The binder covered a largely hydrophobic surface, made of helices and neighbouring loops and edged by arginines, on a SpoU-type tRNA/rRNA methyltransferase domain protein from Candidatus Roizmanbacteria. The starting design, a 94-residue minibinder, met it with two helices.

Target: MSFARTLRKGAVEKGTITQQNKFVLILDNVYDTFNVGGMYRVADAAGIQKIYHCGDTPLPIEKNVVNNKIARASVGLYQYISWEHQNDTEQLIRMLKQQGFTIIALEQDARSIPFDQYTPTNSPIALIAGNETFGIDKQVVNKADVVVELPMFGINKSVNVVVATGIVAYYIRRSLNHGM

Starting design: DDDDDDDDEPLSDDELDEFLEQYYEALKGGAEAAVAIWKYADLNEELRQAGLDKIVNLGRLASLFSDDDATRSDFRNAASSFERAAEEFDRELQ

The two are predicted to dock like this:
Amino acid sequence: MSFARTLRKGAVEKGTITQQNKFVLILDNVYDTFNVGGMYRVADAAGIQKIYHCGDTPLPIEKNVVNNKIARASVGLYQYISWEHQNDTEQLIRMLKQQGFTIIALEQDARSIPFDQYTPTNSPIALIAGNETFGIDKQVVNKADVVVELPMFGINKSVNVVVATGIVAYYIRRSLNHGM
Amino acid sequence: DDDDDDDDEPLSDDELDEFLEQYYEALKGGAEAAVAIWKYADLNEELRQAGLDKIVNLGRLASLFSDDDATRSDFRNAASSFERAAEEFDRELQ
Repeated sequence: MSFARTLRKGAVEKGTITQQNKFVLILDNVYDTFNVGGMYRVADAAGIQKIYHCGDTPLPIEKNVVNNKIARASVGLYQYISWEHQNDTEQLIRMLKQQGFTIIALEQDARSIPFDQYTPTNSPIALIAGNETFGIDKQVVNKADVVVELPMFGINKSVNVVVATGIVAYYIRRSLNHGM
Repeated sequence: DDDDDDDDEPLSDDELDEFLEQYYEALKGGAEAAVAIWKYADLNEELRQAGLDKIVNLGRLASLFSDDDATRSDFRNAASSFERAAEEFDRELQ
């Protein structure tokens, strides 16, 4: 509630964002509105400039109607962080690669490495978070340049997707700042 | 009467907003903990375990916002578990 009145300390200033520092988030069929809204909190914390809502991922605003659950979960951040809808995640990946983005998928996969073994370059980065139950479709994972995972040491099940994305996004942001 | 402040009831809108703010602040701390865990993972088993506990409990709390059946008691218990894990992590980090 009071967040909307609070100016974000250390928020990315419009004039400080460059193509080299661009960091975007792709939500690939993330269905739960509280998870979708929580991704805006991740974006704020990690300095992510844009969130793509892909496939059937709910939108903050549809036909001029605000999704109140997303608005609440995001603490209104959907008003400050750019977003857009894209029907086809694979098409979006192709477009972003043509713009020079490195595509990182957060998923357990045969190609995955622990997230902290990946060293980001100065290229723009797009991080993909997937469905709460089914993860990211295999064909989307196959199109990622890098696949990263949280090491769970074989005991625990998956961590909530917002928490997992936040950890990886913050690591990427910290690594980019050091790489500058 | 048990109906006043009943632990089996859903959160009010104001209570939900309070837990969402707590979760937001905790998410930032969880990301920092994860970075610390991986930076020091080979050096301090206790720190690694405490950090993983913090992350798991944060995920548990996060999942309650998606649970239409979650009660006031569920949120209080998850928040307490996260706070204990966060305190242990802070203790190990020093």

All structures and changes in binding described here were predicted by computation, and none was measured. Each design was made from, and compared with, the best one so far, called the parent.

## Design 1

V35->I + G59->S scored far above the starting design. In the binder's second helix, G59 had only grazed the target's N160 and V163, whereas serine packed against V159 and hydrogen-bonded to the N160 backbone. In the first helix, I35 kept valine's contact with target Y171 but lost Y170. Binder A41 and R48 also reached target F153, and binder I55 reached V159. The new hydrogen bond plausibly helped, though neither replacement was tested alone. Both were carried forward.

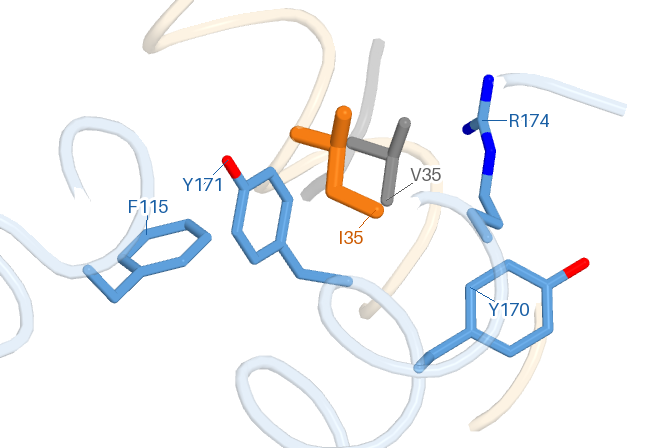
V35->I beside target Y170 and Y171, with the old side chain in gray, the new one in orange and target residues in blue. Only one of the repeated predictions is pictured each time, with dashes for its possible hydrogen bonds; the text goes by what most predictions agree on, which may be fewer bonds.

## Design 2

E32->H + A34->E + I35->M + R48->M scored far below the parent, and no reliable complex was predicted. Binder A34, I35 and R48 had rested on the target's I167, Y171 and F153 respectively, while E32 had no steady partner. Forcing a charged glutamate against hydrophobic I167 was one possible cause.

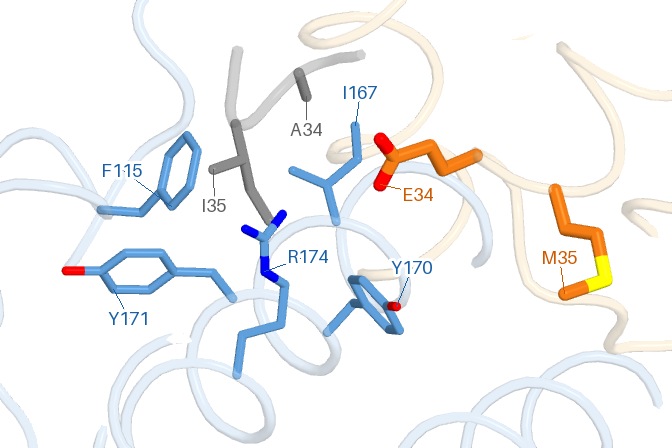
I35->M and A34->E, laid onto the parent's pose, near target I167, Y170 and Y171.

## Design 3

With I35->L + F65->R, the design fell far below the parent and lacked a dependable pose. Binder I35 had packed on target Y171, and binder F65 on target F34. Arginine may have suited that aromatic ring poorly, or leucine's different branching may have spoiled the fit at Y171.

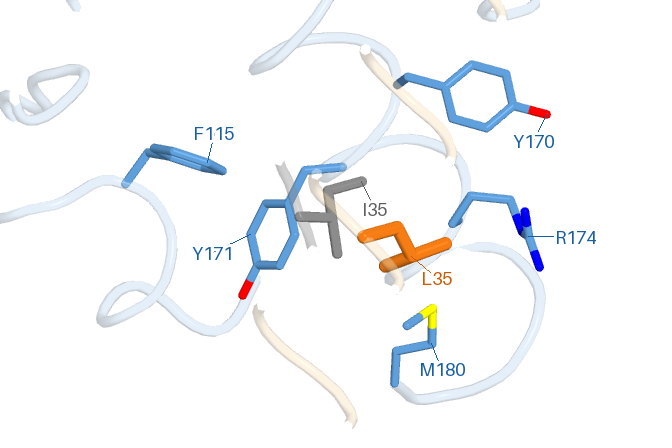
I35->L near target F115, Y170 and Y171.

## Design 4

E32->P + R48->K + L58->V + F65->M kept a pose but scored far below the parent. Binder V58 and M65 retained their predecessors' partners, target V163 and F34, while position 48 shifted from target F153 to M152. Binder A31 lost target I167, and W38 and A41 lost F153. P32 made no steady contact, but proline lacks the backbone NH that helices use and may have distorted the first helix.

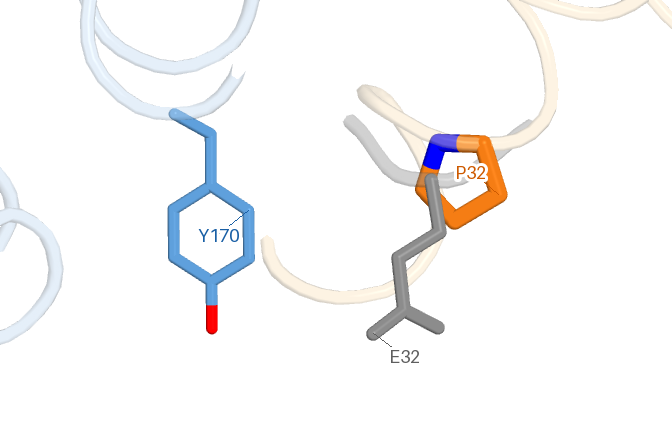
E32->P near target Y170.

## Design 5

L27->F + I55->K + V56->A + F65->W landed far below the parent, with no trustworthy placement. Binder L27 had contacted target V163, I55 had met V159 and I167, V56 had met K157, and F65 had met F34. Lysine among hydrophobic partners was a plausible liability, as was crowding by the larger rings.

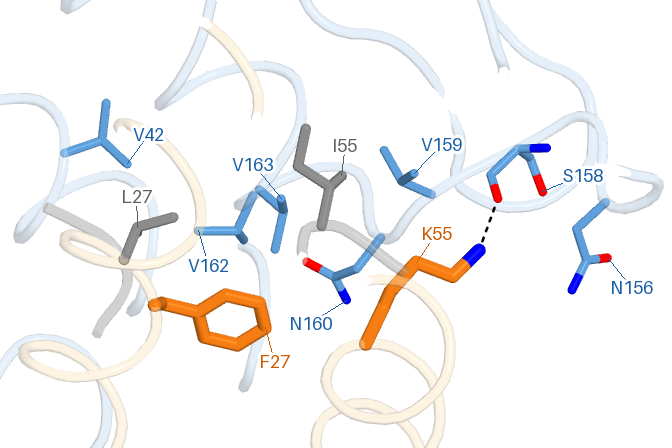
L27->F and I55->K near target V159, V162 and V163.

## Design 6

The pair L16->Q + L52->F scored far below the parent and left the binding mode uncertain. Binder L16 had packed against the target's F34 and R72, and L52 against its M152 and F153. Glutamine offered less hydrophobic surface, and phenylalanine may have been too bulky for that loop.

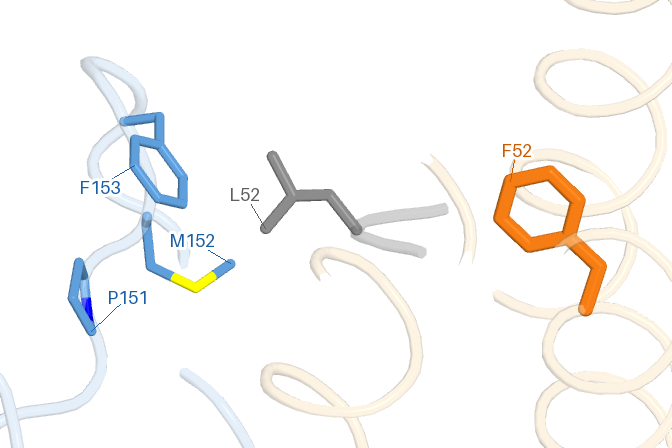
L52->F, laid onto the parent's pose, beside target P151, M152 and F153.

## Design 7

E32->Y + I35->Y put the design far below the parent, without a convincing complex. Binder E32 had no lasting contact to lose, so suspicion fell more on position 35, where a tyrosine ring may not have fitted isoleucine's place against target Y171.

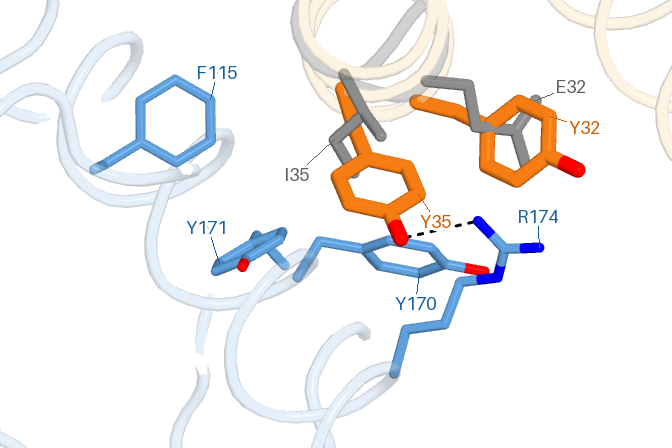
I35->Y and E32->Y near target Y170, Y171 and R174.

## Design 8

L16->Y + W38->A + K39->E + L58->A scored above the parent. Binder K39 had no steady partner, but glutamate formed a salt bridge with the target's positively charged R174. Alanine at binder position 38 kept tryptophan's contacts with target F115, D116 and F153, giving up L150 and P151. Binder Y16 stayed on target R72 but left F34, and A58 only brushed V163, where leucine had packed.

Elsewhere, binder A34 took up target F153 as A41 and R48 left it, and L27 reached V162. The charge reversal or the reduced bulk may have helped, but their effects could not be separated. All four replacements passed into the new parent.

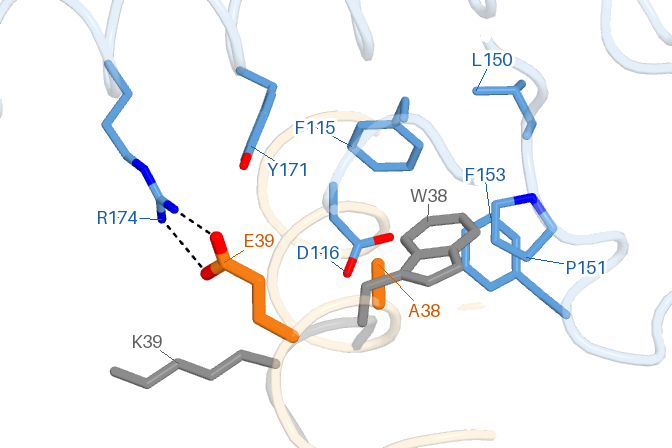
W38->A and K39->E near target F115, D116, F153 and R174.

## Design 9

E39->W + S59->T came in far below the parent, with no reliable pose. Tryptophan could not reproduce binder E39's salt bridge to target R174. Threonine kept serine's hydroxyl, but its extra methyl may have crowded the approach to target V159 and the N160 backbone.

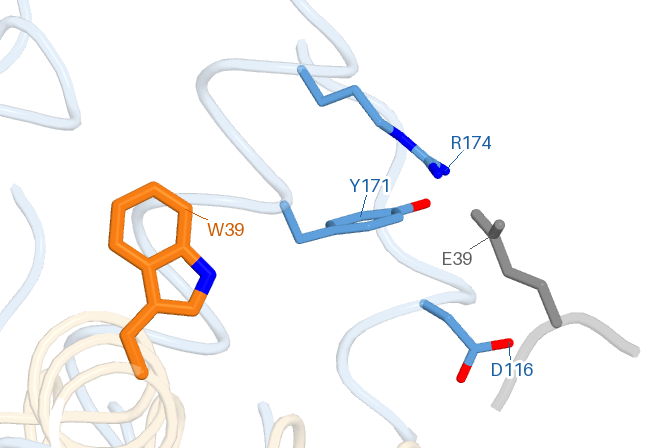
E39->W, laid onto the parent's pose, near target D116, Y171 and R174.

## Design 10

L20->N + A31->T + A34->L + S63->Y scored far below the parent and could not be placed with confidence. Binder L20 had packed on target F34, A31 on I167 and Y170, and A34 on F153 and I167; S63 had skimmed N160. Making one hydrophobic contact polar while enlarging three small residues left several possible causes.

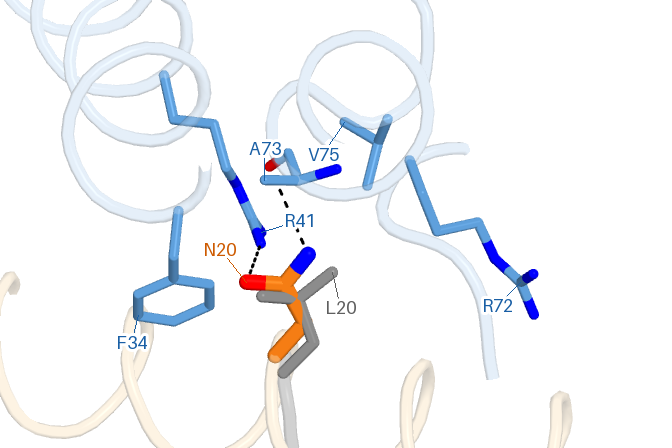
L20->N near target F34, R72 and A73.

## Design 11

For A34->G + E39->K, the score was below the parent's. Binder A34 had packed against target F153 and I167, whereas glycine, which also tends to destabilize helices, scarcely reached F115 and I167. Binder K39 set a positive charge near target R174 in place of the salt bridge. Weaker packing and repulsion could both have contributed.

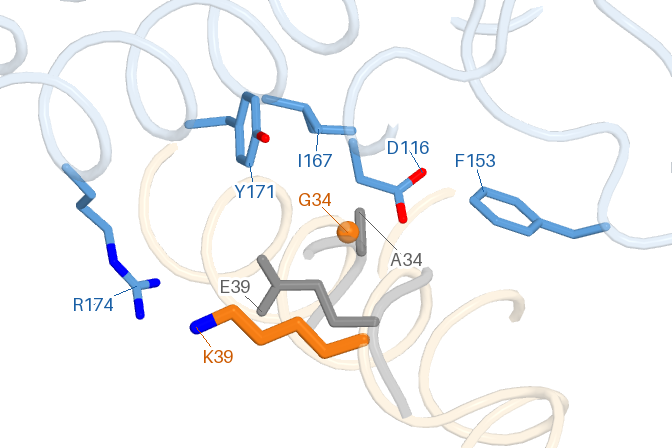
A34->G and E39->K near target F153, I167 and R174.

## Design 12

A34->V + A62->D scored far below the parent, and no dependable complex emerged. Binder A34 had fitted against target F153 and I167, and A62 against N160. Both spaces may have been too tight for more than a methyl group, and aspartate added a charge as well.

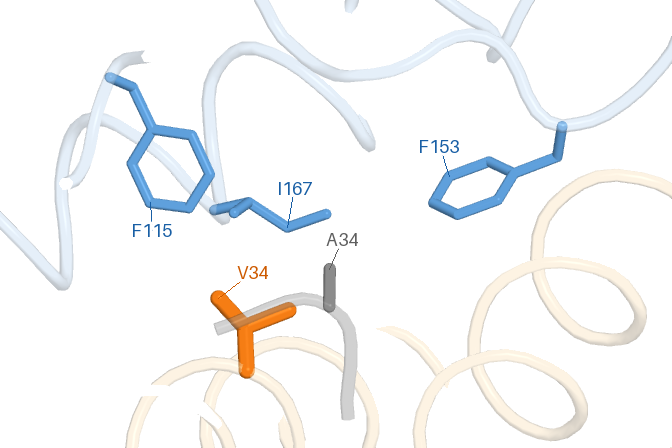
A34->V near target F115, F153 and I167.

## Design 13

With I55->K + S66->A, the score dropped far below the parent's and the pose was unresolved. Lysine brought charge to where binder I55 had packed on target F153 and V159. Alanine removed the hydroxyl through which binder S66 had hydrogen-bonded to target D32. Either could explain the drop.

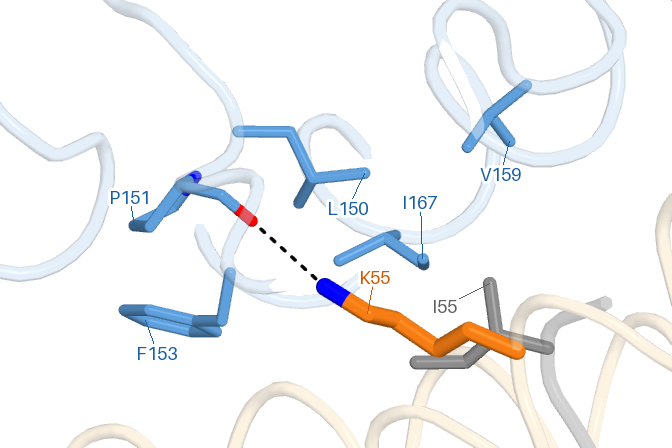
I55->K near target F153, V159 and I167.

## Design 14

Y23->F + S63->N scored above the parent. Binder Y23 had packed on target F34 alone; without the hydroxyl, the ring also met V162 and V163, a nonpolar setting suited to phenylalanine. Binder S63 had hardly reached target N160, but the longer asparagine hydrogen-bonded to it. These gains apparently outweighed binder L27's loss of target V162 and A34's loss of F153. Both replacements were kept.

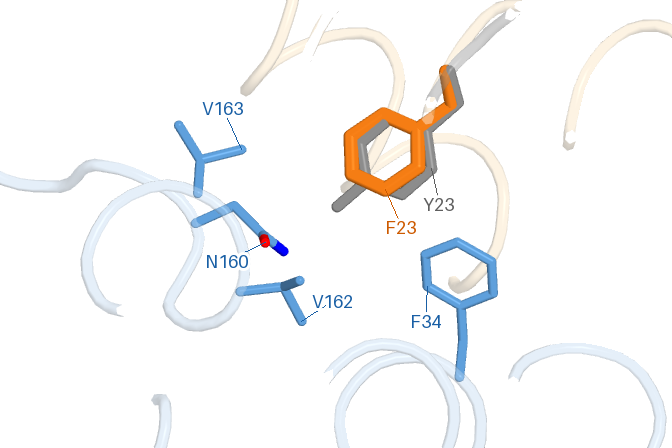
Y23->F near target F34, V162 and V163.

## Design 15

E32->D + E39->H scored about level with the parent, which was retained. Binder position 32 still had no steady contact. Histidine gave up binder E39's salt bridge to target R174 and only grazed D116 and Y171, while binder I35 lost Y170. The salt bridge therefore seemed dispensable in this background.

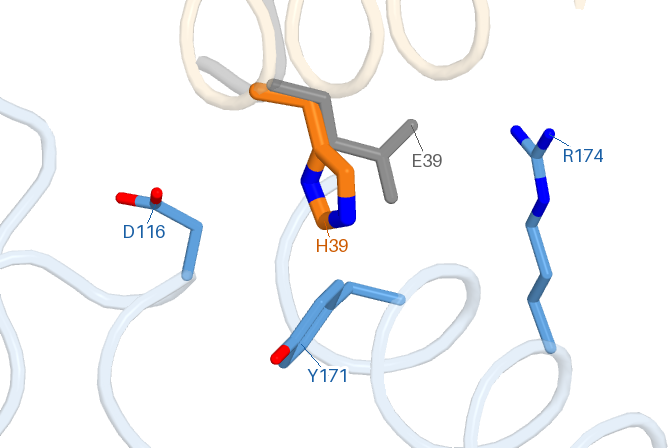
E39->H near target D116, Y171 and R174.

## Design 16

A31->M + F65->A scored below the parent. Binder A31 had packed on target I167 and Y170; methionine kept Y170, left I167 and reached V42, A45 and G166. Binder A65 still met target F34, though with a much smaller side chain, and binder I35 and A38 lost F115. Methionine may have displaced the first helix, or the missing ring may have cost more than the new contacts returned.

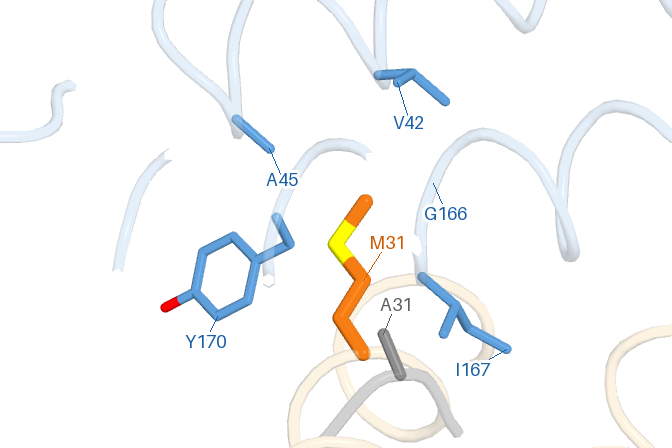
A31->M among target V42, A45, G166 and Y170.

## The final design

Design 14 was the best overall and scored far above the start, with a confidently predicted interface. It carried L16->Y + Y23->F + V35->I + W38->A + K39->E + L58->A + G59->S + S63->N.

Final design: DDDDDDDDEPLSDDEYDEFLEQFYEALKGGAEAAIAIAEYADLNEELRQAGLDKIVNASRLANLFSDDDATRSDFRNAASSFERAAEEFDRELQ

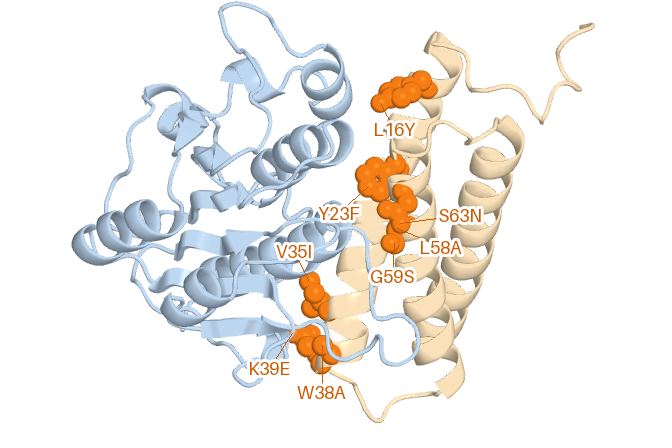
The final complex, with the target in pale blue, the binder in pale orange and side chains that differ from the start as orange spheres.

## What the predictions favored

The predictions favored a hydrophobic core: binder L20, F23 and F65 around target F34, L27 on V163, I35 against F115, Y170 and Y171, and L52 and I55 on F153. Small residues suited the close approaches, with binder A31 and A34 against target I167, A38 against F115 and A62 against N160.

Polar side chains were favored where they had partners: binder S59 and N63 with target N160, S66 with D32, and D13 and D17 with R72. Near target R174, glutamate or histidine at binder position 39 appeared preferable to lysine.

Replacements always came in groups, so the cautions are inferences. The predictions argued against enlarging or removing the binder's A34 side chain, replacing I35 or F65, putting proline in the first helix, and placing charge on hydrophobic patches, especially lysine at binder position 55.